Q: What chemical problem does this site on the Streptomyces SsgA family sporulation and cell division regulator pose?

A: Arginine-rich strands lie beside an acidic loop, so a binder faces both charges at once and must repay the cost of stripping water from them. Every structure and outcome here is a model's prediction, not a measurement, and real binding may differ.

Q: The target sequence is: MLPALNGTAGQQQLTTPQCSERNSLAARQQTPRLAAQARLWTTAADGVRVQHADMPMLIHHAGREALMHPMRTRFIYRTYDPYAVEARFRAEESDETVWTFARELLRDGLERSAGQGDVSLRPDTAASGEKRLFIRLTSPEGTALLSAADIDVRLFVEATGTLVEYGAEHTHLAPALNALETAIGELTRPGTRE

The starting antibody Fv is: VH: EVQLVESGGGLVQPGGSLRLSCAASGFKIKYYDIHWVRQAPGKGLEWVAGIDLDYDETYYADSVKGRFTISADTSKNTAYLQMNSLRAEDTAVYYCARGIDYWHPDFAYWGQGTLVTVSS VL: DIQMTQSPSSLSASVGDRVTITCRASQFVNNYSLAWYQQKPGKAPKLLIYGASNLQSGVPSRFSGSGSGTDFTLTISSLQPEDFATYYCQQDYSPTATFGQGTKVEIK

Backbone model:
């Protein structure tokens, strides 16, 4: 059973990489797209863009690679919350477990071990030889080890970068703050309508 | 055993409204996407609408946006398609469908269909 | 939305023939988001192939699917009398789950 807590670990950059090897993501993506299982789409409503990615994941038992367990996983990135990604995990006919990470934690975890506290990520190779991202989630209910295909997570990470460039997240906070300030102003003005 | 049963079809005038029901049994709709697919007489399949109950998200074909609303009542294990401002081209058999399992959305389970006829 | 275009729209064939139907997507669809359906008159569609090439339970091995990216193929290796039907491809890469226009396979 996946932990049921909404984790926010990894909102902070844990490690700043010295070499920019993560900047090669676009060059690696083109050939593996044919093997990718992720479904990616963008929605737009009320001036907000949202990147979605559905992908299969494996749940691992301690000390052994599990038999393939089909697990629905949806990563979600919203431009009004530009530093964060949400992951929703559901094993067969169970309630969803929702976790929130820093977007940068997810990106860094594709290249090297990253995270702390309740969420840690690392790249590794499965027994089959497939390159995967491993995600460890810890809660009072226990610890879960999950993995996803490297290419599936990379496609999501790259897609979020096309919506909000890495390093430019603050430009999307200003519109959100302005919208909030306008809403507060409307509520506090005498006789103001909408 | 997974079953889907559509109801609520009938004859309606252009501009009218109808509400279709899709009663599910053998599974809880809460854990699956539910879709409506229609087929005009002698024509091919057309996807109409889908609902993701985990997210309470709805999706519509361009041909029905703003006129049709998909919804569900998990306590009754039933999905609905509210069809407003009906047109002659909405005449079709309407099917509800579910994926293979919670991960594979390919439509393995279909109802028998309910006929909607829009004519003056 | 992703448009799906099937070819041919119809074909005539004899029992024992090899039949090939193609489906083209208007944009990239990964292999795991392409399905094929069979429909006989008066019946609901029946899922044949999911993930471009995986046979659904109970589907005879004479059916096979292949292709990737934007171009996909359904093949019936030796047509049987029960295979005269209309065939549809479908993408579910996006939540809008669009179908091809269909291919009717008729007795020669």
């Amino acid at each position: 059973m996946l932990p049921a807590l909404n984790g926010t670990a990894g909102q902070q950059q844990l490690t700043t990489p010295q070499c920019s090897e993560r900047n090669s993501l676009a060059a690696r993506q083109q050939t593996p797209r044919l093997a990718a299982q992720a479904r990616l789409w963008t929605t737009a409503a009320d001036g907000v863009r949202v990147q979605h990615a559905d992908m299969p994941m494996l749940i691992h038992h301690a000390g052994r690679e599990a038999l393939m367990h089909p697990m629905r996983t949806r990563f979600i990135y919203r431009t009004y919350d530009p530093y964060a990604v949400e992951a929703r995990f559901r094993a067969e006919e169970s309630d969803e477990t929702v976790w929130t990470f820093a977007r940068e934690l997810l990106r860094d975890g594709l290249e090297r071990s990253a995270g702390q506290g309740d969420v840690s990520l690392r790249p590794d190779t499965a027994a089959s030889g497939e390159k995967r991202l491993f995600i460890r989630l810890t809660s009072p209910e226990g610890t879960a080890l999950l993995s996803a295909a490297d290419i599936d997570v990379r496609l999501f990470v790259e897609a979020t970068g096309t919506l909000v460039e890495y390093g430019a997240e603050h430009t999307h906070l200003a519109p959100a703050l302005n919208a909030l300030e306008t809403a507060i102003g409307e509520l506090t003005r005498p006789g103001t309508r909408e | 055993e997974v079953q889907l049963v559509e109801s609520g079809g009938g004859l309606v005038q252009p501009g009218g409204s109808l509400r279709l029901s899709c009663a599910a049994s053998g599974f809880k709709i809460k854990y699956y996407d539910i879709h409506w697919v229609r087929q005009a007489p002698g024509k091919g399949l057309e996807w109409v609408a889908g609902i993701d109950l985990d997210y309470d998200e709805t999706y519509y074909a361009d041909s029905v946006k703003g006129r049709f609303t998909i919804s569900a009542d998990t306590s009754k294990n039933t999905a609905y398609l509210q069809m407003n401002s009906l047109r002659a081209e909405d005449t079709a058999v309407y099917y509800c469908a579910r994926g293979i399992d919670y991960w594979h959305p390919d439509f393995a389970y279909w109802g028998q269909g309910t006929l909607v006829t829009v004519s003056s | 939305d992703i448009q799906m275009t099937q070819s041919p729209s119809s074909l005539s064939a004899s029992v024992g023939d090899r039949v090939t139907i193609t489906c083209r997507a208007s944009q990239f669809v990964n292999n795991y988001s392409l399905a094929w359906y069979q429909q006989k008159p008066g019946k609901a569609p029946k899922l044949l192939i999911y993930g471009a090439s995986n046979l659904q339970s109970g589907v005879p091995s004479r059916f096979s699917g292949s292709g990737s990216g934007t171009d996909f193929t359904l093949t019936i290796s030796s047509l049987q009398p029960e295979d005269f039907a209309t065939y549809y491809c479908q993408q579910d890469y996006s939540p809008t789950a669009t179908f091809g226009q269909g291919t009717k396979v008729e007795i020669k």

How are residues labelled?

A: H: and L: mark the heavy and light chains, each numbered sequentially. Unprefixed residues belong to the target.

Q: The first step puts tyrosine in place of H:Asp52 and tryptophan in place of L:Tyr93. What happens?

A: Predicted affinity falls sharply. H:Asp52, in CDR-H2, forms salt bridges with Arg72 and Arg74, while L:Tyr93, in CDR-L3, rests against Arg39. The variant cannot be placed reliably, so neither edit can be singled out. The start remains the working design.

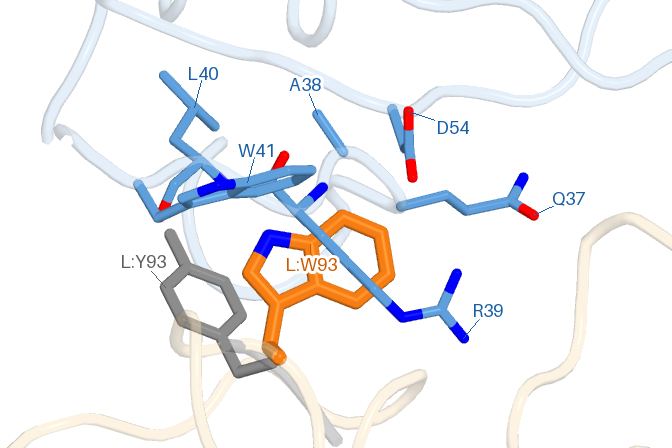
Tryptophan in place of L:Tyr93, overlaid on the earlier pose near Arg39 and Trp41, with the old side chain gray, the new orange and the target blue. In every panel, a dashed line is a polar contact in that particular model; the text counts only contacts that most of the models share.

Q: What about leucine in place of both H:Tyr102 and H:Trp103, in CDR-H3?

A: Predicted affinity rises, and both edits are kept. Position H:102 gives up Arg72 and Ala91 but holds Glu92, while H:103 adds Pro56 and Pro70 to its Arg72 contact. H:Tyr31 gains a backbone hydrogen bond to Arg90. Smaller side chains may let the loop settle better.

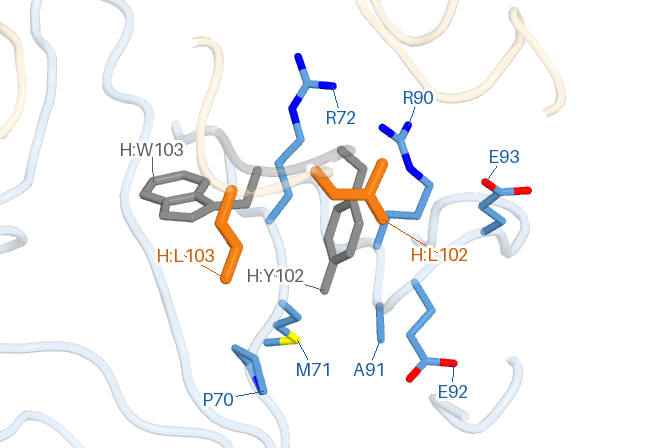
Leucines in place of H:Tyr102 and H:Trp103, with Pro70, Arg72 and Glu92.

Q: And serine in place of H:Asp54, phenylalanine in place of H:Leu102 and threonine in place of L:Ser94?

A: Predicted affinity is higher again, making this the working design. H:Phe102 spreads across Pro70, Arg72, Arg90, Ala91 and Glu92, as a flat ring can. H:Ser54 trades a salt bridge with Arg90 for a hydrogen bond and removes a negative charge near Glu96, possibly easing repulsion. Neither residue at L:94 makes a lasting contact. The credit cannot be divided.

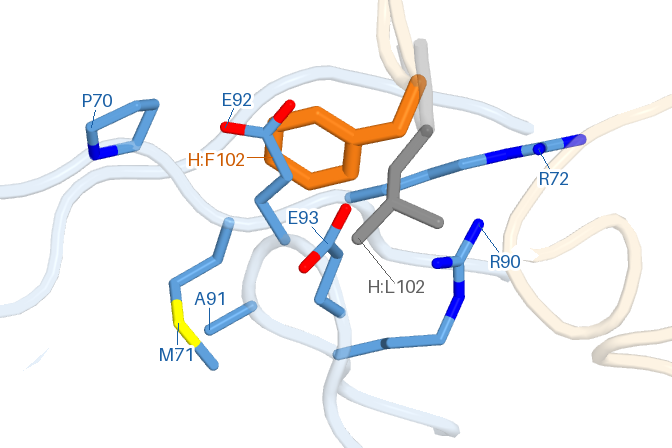
Phenylalanine in place of H:Leu102, among Pro70, Arg72, Arg90 and Glu92.

Q: How does arginine in place of both H:Tyr31 and H:Phe102 fare, with leucine in place of L:Tyr32?

A: It is far inferior by the score and is dropped. The three rings lie against the acidic loop, the central strands and the Ala36–Gln37 loop respectively. No dependable pose emerges without them, so lost packing is only a guess at the cause.

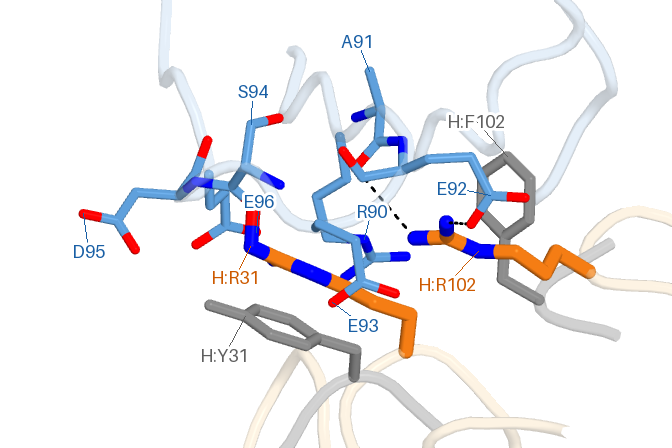
Arginines in place of H:Tyr31 and H:Phe102, beside Arg90, Glu92 and Glu93.

Q: Next come glutamate in place of H:Phe102, tryptophan in place of L:Asn31 and serine in place of L:Tyr32.

A: Predicted affinity is much lower, and none is kept. The binder docks differently, with H:Glu102 making no stable contact. In CDR-L1, L:Trp31 meets Leu155 instead of Leu34, and L:Ser32 only grazes the target, losing the backbone hydrogen bond to Arg39. Both chains appear to lose their footing.

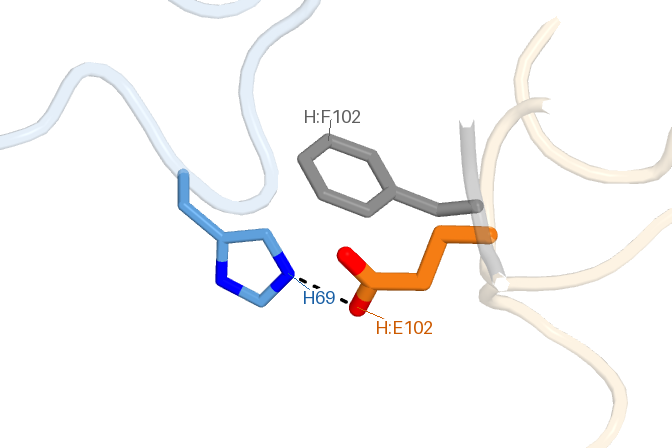
Glutamate in place of H:Phe102 near His69, with the old binder overlaid on the new pose.

Q: What of asparagine in place of H:Tyr31 and glutamate in place of H:Ser54?

A: Predicted affinity falls steeply, so the working design stands. H:Asn31 bonds to the Glu93 backbone, but the tyrosine's packing against Glu93 and Ser94 and its bond to Arg90 disappear. H:Glu54 bonds to the Glu96 backbone, yet brings negative charge back beside that acid. These costs may outweigh the new bonds.

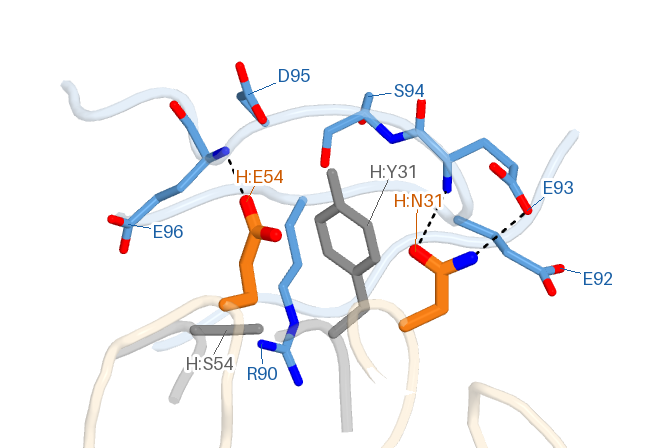
Asparagine in place of H:Tyr31 and glutamate in place of H:Ser54, with Arg90, Glu93 and Glu96.

Q: And glycine in place of H:Asp52, with phenylalanine in place of H:Tyr55?

A: Predicted affinity is about the same, and neither is adopted. Two salt bridges vanish, along with H:Tyr55's contacts to Arg74, Arg88 and Glu96, while H:Lys30 gains a backbone bond to Arg90. The contacts don't explain the tie, though it suggests those bridges are dispensable.

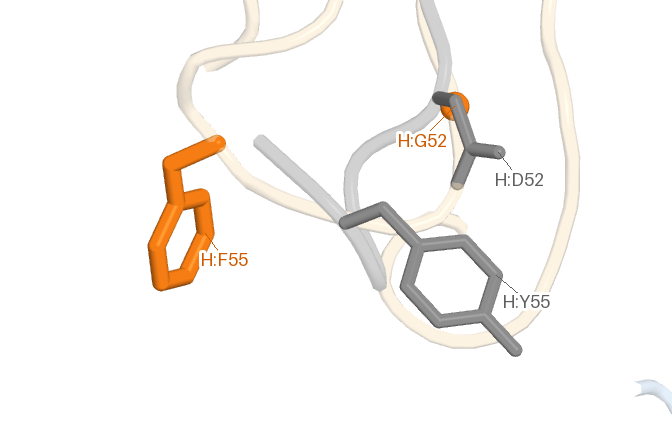
Glycine in place of H:Asp52 and phenylalanine in place of H:Tyr55, with the old binder overlaid on the new pose and no target residue close enough to draw.

Q: Suppose arginine goes in place of H:Tyr31 and valine in place of H:Ile51?

A: Predicted affinity is lower, and the pair is discarded. H:Arg31 touches Glu93 and bonds to the Ser94 backbone, but forms no salt bridge and loses the bond to Arg90. Position H:51 stays out of contact, so the lost CDR-H1 ring is the likelier cause.

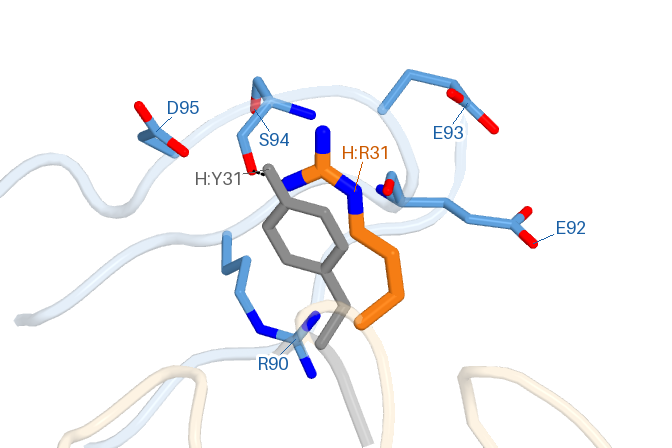
Arginine in place of H:Tyr31, near Arg90, Glu93 and Ser94.

Q: What about arginine in place of H:Tyr31, lysine in place of H:Phe102 and tyrosine in place of L:Asp92?

A: That variant is inferior by the score and is set aside. H:Lys102 pairs with Glu92 but abandons the ring's other contacts, and H:Arg31 merely brushes Glu92. L:Tyr92 keeps the backbone bond to Arg39 without the salt bridge. The new ion pair seems poor compensation.

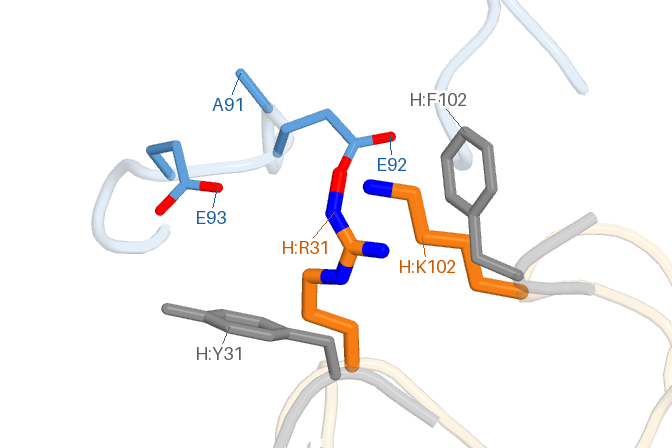
Lysine in place of H:Phe102 and arginine in place of H:Tyr31, near Glu92 and Glu93, with the old binder overlaid on the new pose.

Q: Now tyrosine in place of H:Asp52 and proline in place of H:Asp56?

A: Predicted affinity rises, and both join the working design. H:Tyr52 only skims Arg72 and H:Pro56 has no steady partner, so salt bridges to Arg72, Arg74 and Arg193 go. Elsewhere some Arg90 contacts fade, but H:Tyr59 hydrogen-bonds to Trp41 and the H:Phe102 backbone to Arg72. The benefit may be indirect, perhaps through a reshaped CDR-H2. Tyrosine at H:52 evidently need not cause the first step's collapse.

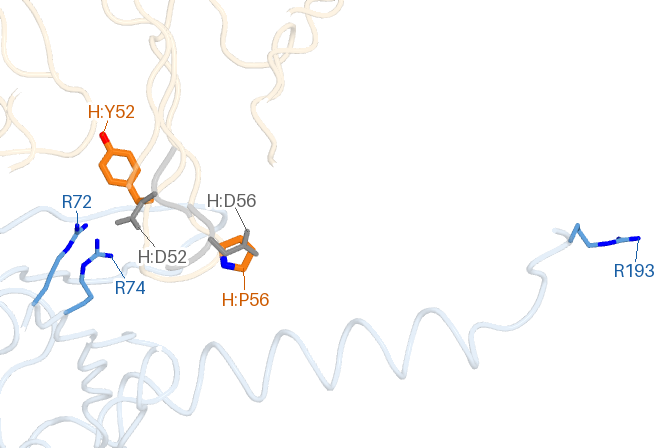
Tyrosine in place of H:Asp52 and proline in place of H:Asp56, with Arg72, Arg74 and Arg193.

Q: How about aspartate in place of H:Glu57, lysine in place of H:Pro105 and tyrosine in place of L:Ser33?

A: Predicted affinity is far lower, and all are left behind. H:Asp57 still pairs with Arg74, but H:Lys105 sets a positive charge beside Arg39, where proline fits snugly. L:Tyr33 packs against Arg39 and bonds to the Gln37 backbone, losing serine's hydrogen bond to Arg39. The pose shifts, plausibly through repulsion and crowding.

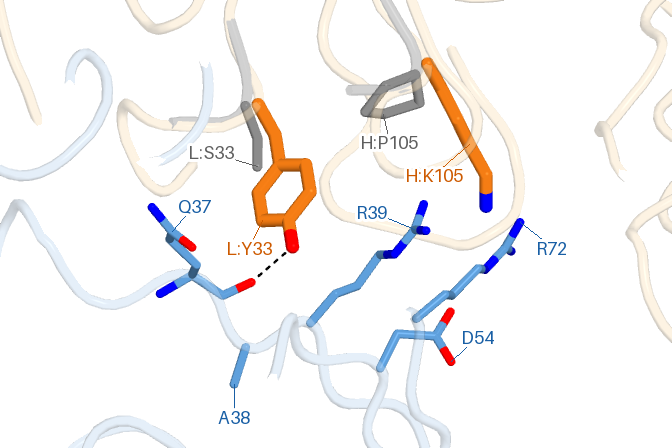
Lysine in place of H:Pro105 and tyrosine in place of L:Ser33, near Gln37 and Arg39, with the old binder overlaid on the new pose.

Q: And aspartate in place of H:Pro56, with arginine in place of L:Tyr32?

A: Predicted affinity falls a long way, so neither stays. The binder adopts another pose, where H:Asp56 hardly reaches Arg90. L:Arg32 touches Ala36 and Leu155, losing Ala35, Gln37 and the backbone bond to Arg39. A positive charge may be unwelcome near Arg39, though the edits are not separated.

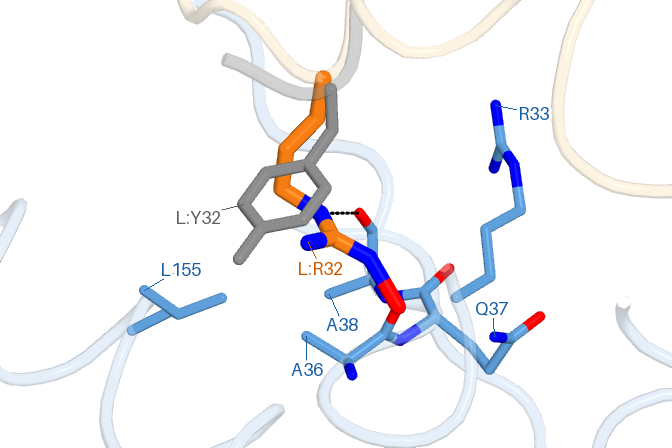
Arginine in place of L:Tyr32, near Ala36, Gln37 and Leu155, with the old binder overlaid on the new pose.

Q: What about leucine in place of L:Phe28 and isoleucine in place of L:Tyr32?

A: Predicted affinity holds roughly level, and the working design is unchanged. L:Leu28 loosens the contact with the Arg33–Leu34 helix, and L:Ser33 loses its hydrogen bond. But L:Ile32 lies against Gln37 and Arg39 and preserves the backbone bond, suggesting this position needs no ring.

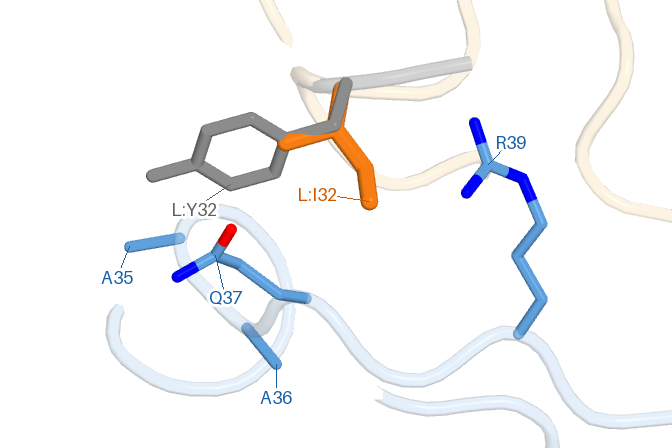
Isoleucine in place of L:Tyr32, with Ala36, Gln37 and Arg39.

Q: And phenylalanine in place of H:Tyr55, with serine in place of L:Asp92?

A: The pair is inferior by the score and is not retained. H:Phe55 sits against Arg88, which tyrosine scarcely reaches. L:Ser92 keeps its backbone bond to Arg39 but loses the salt bridge, and L:Tyr32's bond to Arg39 goes too. Since phenylalanine at H:55 featured in an earlier tie, the lost acid is the likelier cause.

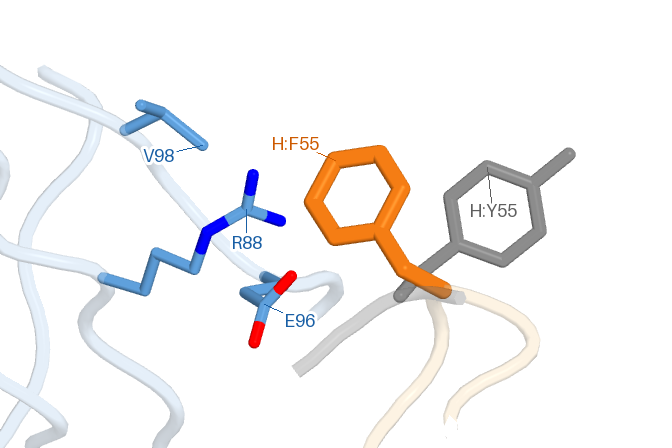
Phenylalanine in place of H:Tyr55, near Arg88 and Glu96.

Q: Which design is best overall?

A: The one from step ten, with predicted affinity far higher than the start and a confidently modelled interface. It carries H:Tyr52, H:Ser54, H:Pro56, H:Phe102, H:Leu103 and L:Thr94.

Its sequence is: VH: EVQLVESGGGLVQPGGSLRLSCAASGFKIKYYDIHWVRQAPGKGLEWVAGIYLSYPETYYADSVKGRFTISADTSKNTAYLQMNSLRAEDTAVYYCARGIDFLHPDFAYWGQGTLVTVSS VL: DIQMTQSPSSLSASVGDRVTITCRASQFVNNYSLAWYQQKPGKAPKLLIYGASNLQSGVPSRFSGSGSGTDFTLTISSLQPEDFATYYCQQDYTPTATFGQGTKVEIK

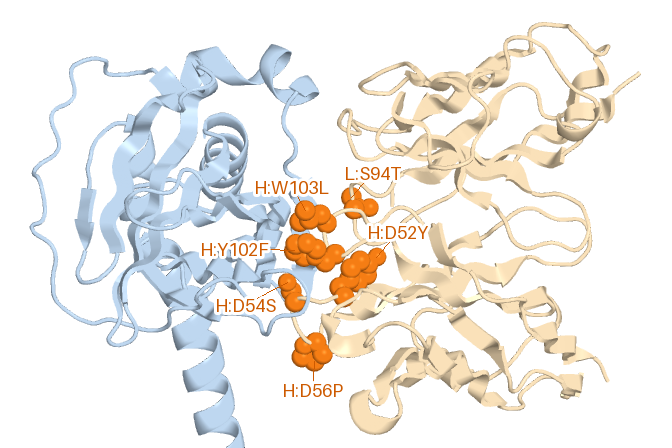
The final complex, with the target pale blue, the binder pale orange and side chains differing from the start as orange spheres.

Q: What does this target want from a binder?

A: The predictions favor phenylalanine at H:102 and leucine at H:103 covering Pro70 and Arg72, tyrosine at H:31 against the acidic loop, and a small, neutral H:54 beside Glu96. Around Arg39 they favor an acid at L:92, proline at H:105, serine at L:33 and tyrosine or isoleucine at L:32. Salt bridges persist from H:Lys30 to Asp95, H:Asp33 to Arg72 and H:Glu57 to Arg74, but H:52 and H:56 need no acid.

Although the edits always came in groups, the predictions argue against charge at H:102, replacing H:Tyr31, glutamate at H:54 and positive side chains near Arg39.